Designing a nanobody against a Wolinella succinogenes esterase

This site on an esterase from Wolinella succinogenes posed a mixed chemical problem. Aromatic and aliphatic side chains on its helices lay beside charged and polar groups, so a binder had to cover greasy surface while still giving those groups hydrogen-bond partners. All structures and binding outcomes here were computed, and none was measured.

Target sequence: MHFLYIHGFASSGESHKAKALKAGLAPYEVMTPTLSYVPSLAFQTLRQLVDESLAQKEELTLIGASLGGYYATQLSWLYNLKAILINPAITPYETLKLAIGEIINYSTKERFLWTHAHLEELKTLYTPHPDESKLLLLLQKGDELLNYLDALKRFPKAKNIIEEGGNHQFQGIERHIEMILHFAKGEDA

Starting nanobody: EVQLVESGGGQVETGGSLRLSCQASGSISSIYNLAWFRQRPGKEREFVATIYVVRGSTTYGSSVKGRFTISRDNAKSTVYLQMNSLKPEDTAVYYCYAKEVTTESWGQGTQVTVSS

Folding the sequences together gives this model.
């Protein structure tokens, strides 16, 4: 069993969640790539990683946080993969309008320009017909950036764990390692 | 661009069988999912079955699982839906569907009518 962690907007593969998942899911391999801020390039990188893993006949499960959850949803549909979605972005092409302009990556400290063209790229990556049986939602009601109810409305049939309190960064992802493993290993027939 | 053409629809009695075909043409090498959806009278379009091209696996909607089989003939670029043990509630327009990374394509639809 291998995992692919997909980080959120203006983050990296070296975030606290990425490190916590890597440590908690050991000895299973967790890929934690740092993705381009450009959606088409980020998604192309993800497709290449998934293609390579499947060509080696690896069992792969996706873990996506925030914007990474949006990407994970599309990969799940294209490749028939299980995905754990942590405080996922539902309509990032709307919510990330607020980020248009100069952005500092809070993990790498690199500057980049976020534009309307990037929002249009996100629209093209929308998953119209996801298989919700492949999805596990991990939600914290205290998410100050994204309303957890939007995820429940988008994926009403998906399995979910909803915690009181918390925040967008998803404090305490370590509490869910056993559930992540159980979901990744379960009913894949 | 991918073009999809369905055939094989028609009228059949309860308990009968039909096989739908969908011919794919155009830029078919970039397809990830080949699927069937249906729209029953007065209802929204609903998922029936899909083949995941990269993995070769299949999934089915709960109302058709065990009765319908999706299959593919790569040499003919054709997707099939074998429908067995048909019920009146299977009456619908059936649509072939293809998903690429950023685009989706739909066929024109073929009518299936299951009589009592």

Residues are numbered sequentially along each chain, without an antibody numbering scheme. Each mutant was built from, and compared with, the best design up to that point, which I call the parent sequence.

With N33P in CDR1 and Y97F in CDR3, the predicted grip on the target loosened sharply. Binder Asn33 had packed against target Trp77 and hydrogen-bonded to its backbone, while binder Tyr97 had rested on target His129. The mutant could not be placed reliably. Proline cannot donate a hydrogen bond and phenylalanine lacks the hydroxyl, so either mutation could have contributed.

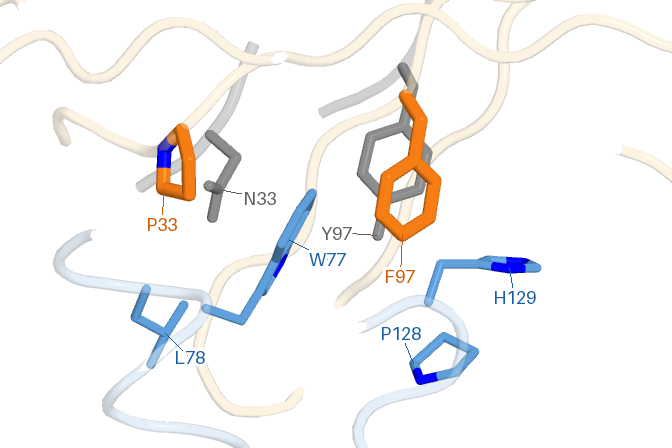
N33P and Y97F near target Trp77, Leu78, Pro128 and His129, with old side chains gray, new ones orange and target residues blue. Here and below, any dashes link polar atoms that lie close in one sampled model; the description keeps to bonds found in a majority of the models.

All told, the CDR1 mutant L34M was predicted to bind more weakly. Neither side chain made steady contact with the target, suggesting an indirect effect. Binder Tyr52 shifted from target Trp77 to Leu78 and Tyr79, binder Lys99 left target Pro128, and binder Tyr97 gained a hydrogen bond to target Trp77.

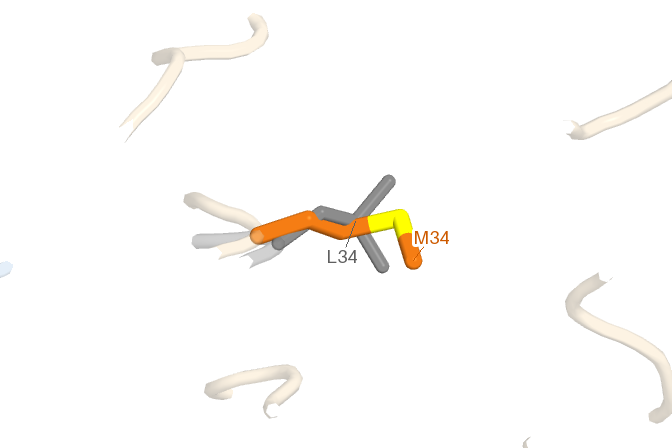
L34M, with no target residue close enough to draw.

For N33D with T102N, the affinity prediction was a steep decline from the parent sequence. Binder Asn33 had engaged target Trp77, and Thr102 in CDR3 had packed against target Thr124, but no dependable binding mode remained. Aspartate may have failed to replace the amide as a donor, although the CDR3 change could also have been responsible.

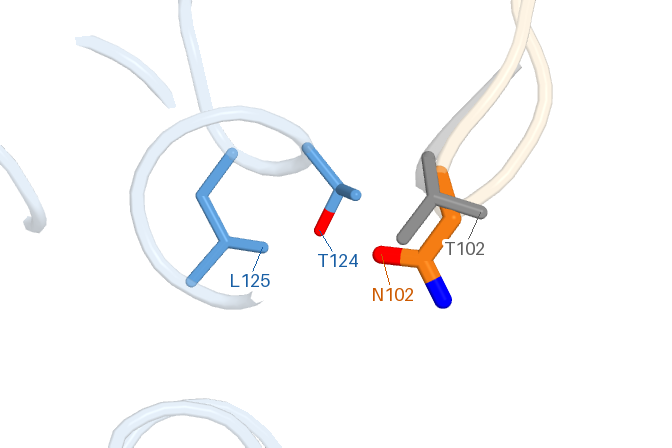
T102N beside target Thr124 and Leu125, with the mutant laid onto the earlier design's pose.

After Y32F and Y97H, the binder showed a large loss in computed affinity. Tyr32 in CDR1 had hydrogen-bonded to target Arg47 while lying against Leu78 and Tyr79. Phenylalanine removed the hydroxyl, and histidine offered target His129 a smaller, more polar ring. The complex became uncertain, and the two effects could not be separated.

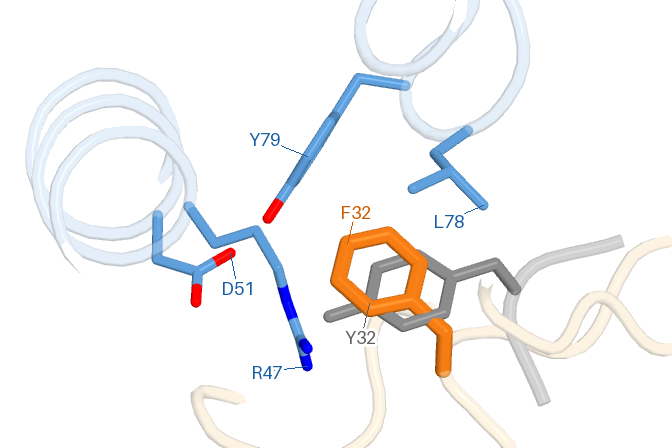
Y32F with target Arg47, Asp51, Leu78 and Tyr79.

Combining Y32N with T59L in CDR2 loosened the modelled grip greatly. Binder Thr59 had only grazed target Asn80 and Asp131, whereas the binder's Tyr32 ring had covered target Leu78 and Tyr79. Losing that ring seemed the likelier reason that no convincing complex emerged.

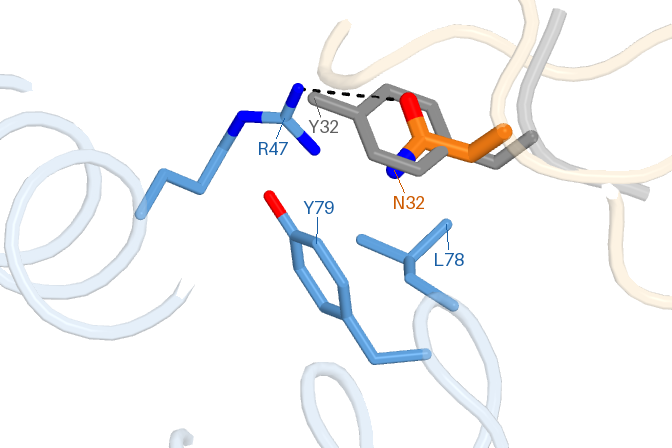
Y32N with target Arg47, Leu78 and Tyr79.

The mutant carrying Y52G and T102K was predicted to bind far more weakly. Tyr52 in CDR2 had leaned on target Trp77 and Asn80, and glycine left nothing to fill that space. Lysine also put a long, charged chain where threonine had met target Thr124. Either might explain why the binder's position became unclear.

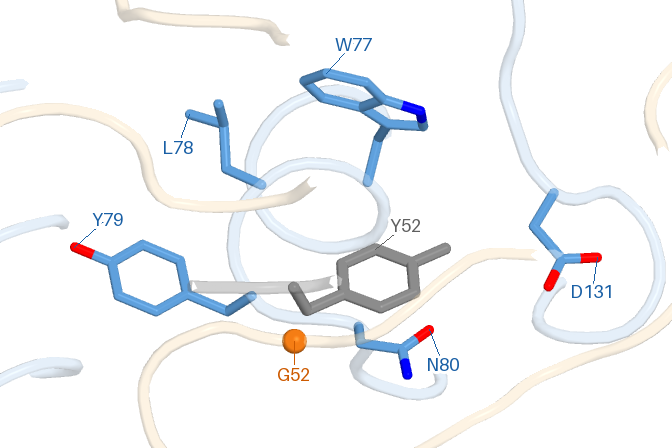
Y52G with target Trp77, Leu78, Tyr79, Asn80 and Asp131.

For T50I in CDR2 with Y97L, predicted affinity declined from the parent sequence. Binder Ile50 kept threonine's contact with target Trp77, but binder Leu97 lost tyrosine's contact with target His129. The binder's Tyr52 also left target Trp77, and its Lys99 moved from target Pro128 to Trp77 and Leu78. The missing aromatic ring was a plausible cause, though it was not isolated.

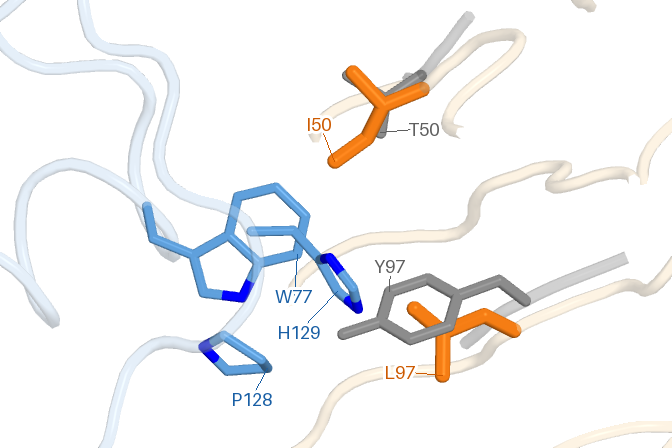
Y97L and T50I with target Trp77, Pro128 and His129.

After Y32R and R55M, expected affinity fell heavily. Arg55 in CDR2 had lain along target Leu54 and Leu81 and hydrogen-bonded to the Asn80 backbone. Methionine could imitate only its greasy portion, while the new binder Arg32 risked repulsion from target Arg47. The modelled arrangement was too uncertain to check either idea.

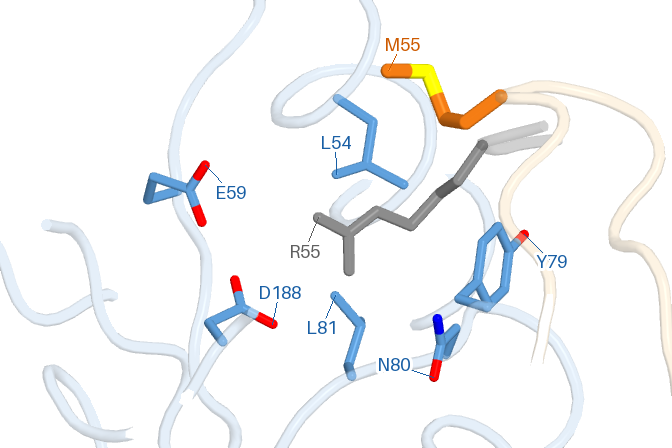
R55M laid onto the earlier design's pose, near target Leu54, Glu59, Tyr79, Asn80 and Leu81.

V101Q alone loosened the predicted grip severely. Val101 in CDR3 had nestled against target Phe43 and Arg47, with its backbone hydrogen-bonded to target Gln74. Glutamine gave no trustworthy complex, probably because a longer, polar side chain fitted poorly where a compact hydrophobe had sat.

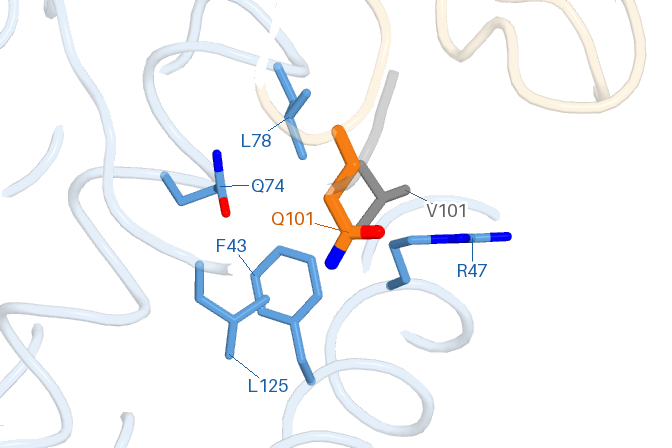
V101Q with target Phe43, Arg47, Gln74, Leu78 and Leu125.

Overall, the Y32L mutant bound far more weakly in the prediction, and its placement was unresolved. Leucine kept hydrophobic character for target Leu78 and Tyr79, but had neither a flat ring nor a hydroxyl for target Arg47. Greasiness alone was apparently insufficient.

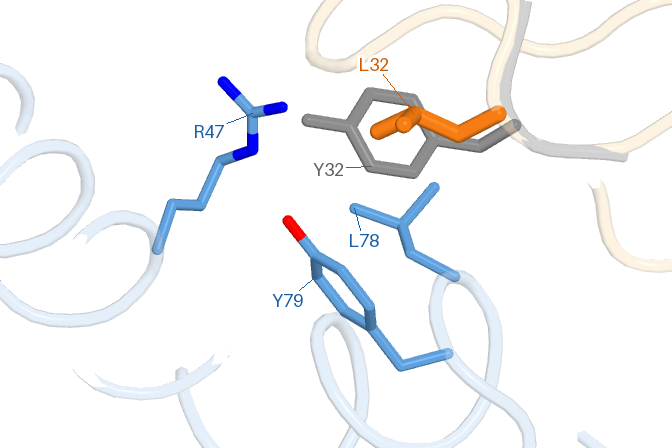
Y32L with target Arg47, Leu78 and Tyr79.

For V54W, the computed result was a steep drop in affinity. Val54 in CDR2 had sat against target Tyr79, and the mutant found no reliable way to dock. The much larger indole may have crowded that helix.

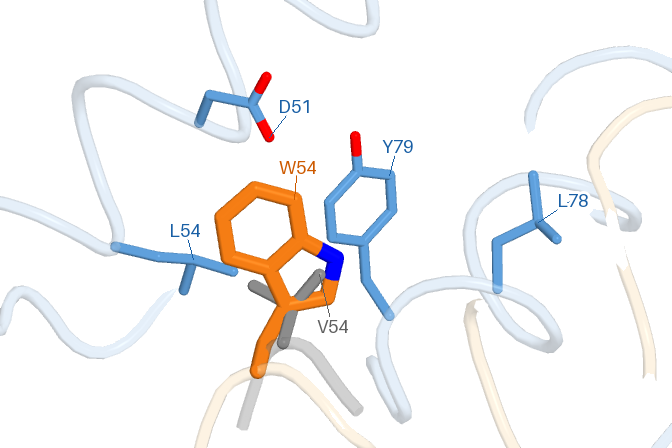
V54W with target Asp51, Leu54, Leu78 and Tyr79.

After Y32N and T102S, the binder showed a large predicted loss in affinity, with no well-defined complex. Asparagine removed the ring that had met target Leu78 and Tyr79, and serine removed a methyl group beside target Thr124. The result resembled the other Tyr32 replacements, although serine may have added to it.

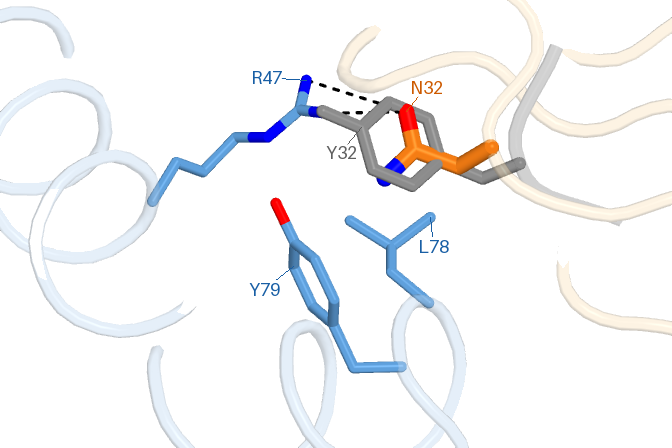
Y32N near target Arg47, Leu78 and Tyr79.

With L34M and S57D in CDR2, the predicted grip tightened, and this mutant became the parent sequence. Binder Asp57 kept serine's hydrogen bond to target Asn80 and added packing against it, while binder Met34 still made no steady contact. The binder's Tyr52 reached target Leu78 and Tyr79 without leaving Trp77, its Arg55 bonded to the target Tyr79 backbone, and its Lys99 left target Pro128. Since L34M alone had fared worse, S57D seemed to make the difference, either by itself or in cooperation with methionine.

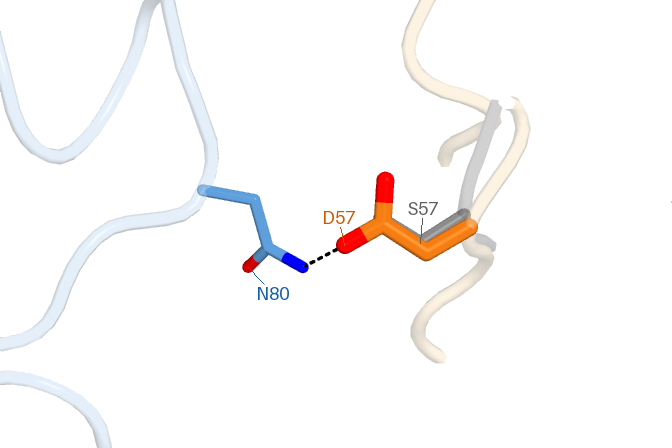
S57D beside target Asn80.

All told, the mutant adding T50V and G56D in CDR2 was predicted to bind more strongly, and both mutations were carried forward. Binder Val50 still touched target Trp77, now with a methyl in place of a hydroxyl, which may have suited the indole better. Binder Asp56 had no steady target partner, and binder Asp57 lost its packing on target Asn80 while keeping the hydrogen bond. The contacts did not reveal which mutation helped.

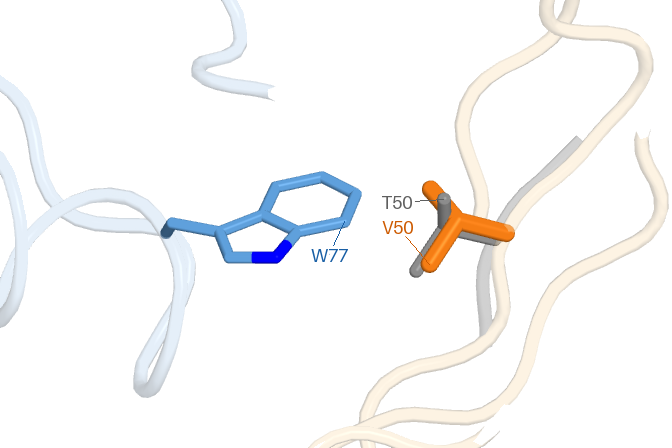
T50V beside target Trp77.

For Y32R on this new parent sequence, predicted affinity declined drastically, and the binder could not be positioned with confidence. Tyrosine had hydrogen-bonded to target Arg47 and packed against Leu78 and Tyr79. Charge repulsion was possible, but neutral leucine had also fared badly, so losing tyrosine's own chemistry was the more general explanation.

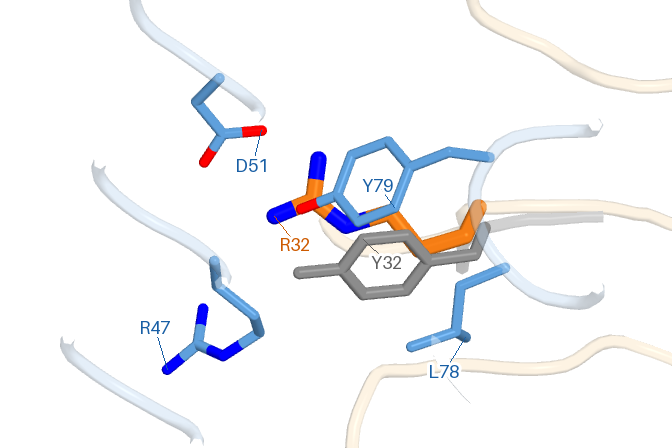
Y32R with target Arg47, Asp51, Leu78 and Tyr79.

After D57E, the binder showed a gain in predicted affinity, and the mutation was kept. Binder Glu57 preserved the hydrogen bond to target Asn80, while binder Arg55 recovered its packing on target Leu81 and gave up its bond to the Tyr79 backbone. The extra methylene may have let the loop sit more comfortably, but these small shifts did not fully explain the gain.

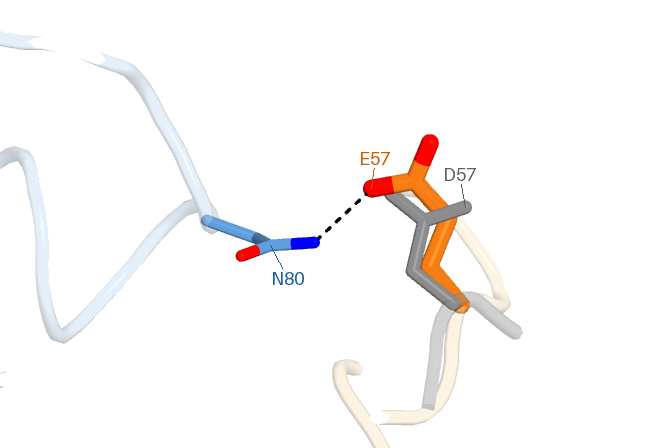
D57E beside target Asn80.

The best design overall therefore carried L34M, T50V, G56D and S57E. It was predicted to bind far better than the starting nanobody, with a confidently modelled interface.

Final sequence: EVQLVESGGGQVETGGSLRLSCQASGSISSIYNMAWFRQRPGKEREFVAVIYVVRDETTYGSSVKGRFTISRDNAKSTVYLQMNSLKPEDTAVYYCYAKEVTTESWGQGTQVTVSS

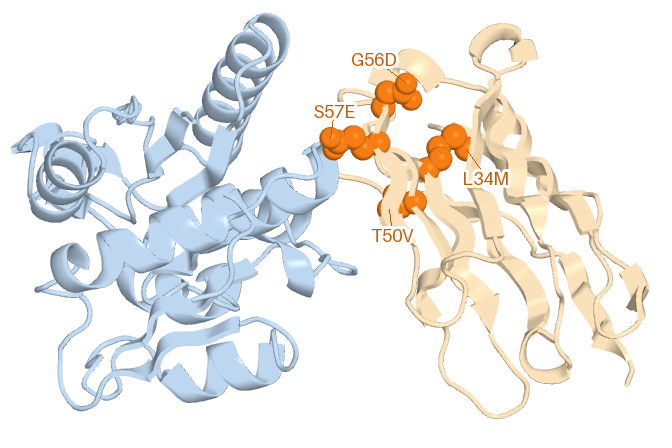
The final complex, with the target pale blue, the binder pale orange and side chains that differ from the start as orange spheres.

The predictions favored a binder that wrapped the target stretch from Trp77 to Asn80. In the final model, binder Asn33, Val50, Tyr52, Tyr97 and Lys99 surrounded target Trp77, while binder Phe37, Tyr97 and Trp106 met target His129. The clearest preferences, supported by single mutations, were tyrosine at binder position 32, linking target Arg47 to the hydrophobic patch, and compact valines at binder positions 54 and 101.

Around target Asn80, the predictions favored an acidic hydrogen-bonding residue at binder position 57, with glutamate ahead of aspartate. Binder Arg55 combined hydrophobic packing with a salt bridge to target Glu59. The binder's Met34, Val50 and Asp56 arrived in paired mutations, so their individual benefit remained unproven.

The changes to avoid on the binder, by these predictions, were replacing Tyr32, putting a bulky ring at 54 or a long polar chain at 101, and introducing Met34 alone. Mutants altering Asn33, Tyr52, Arg55, Tyr97 or Thr102 also fared worse, but always carried a second mutation, so the case for keeping each was less direct.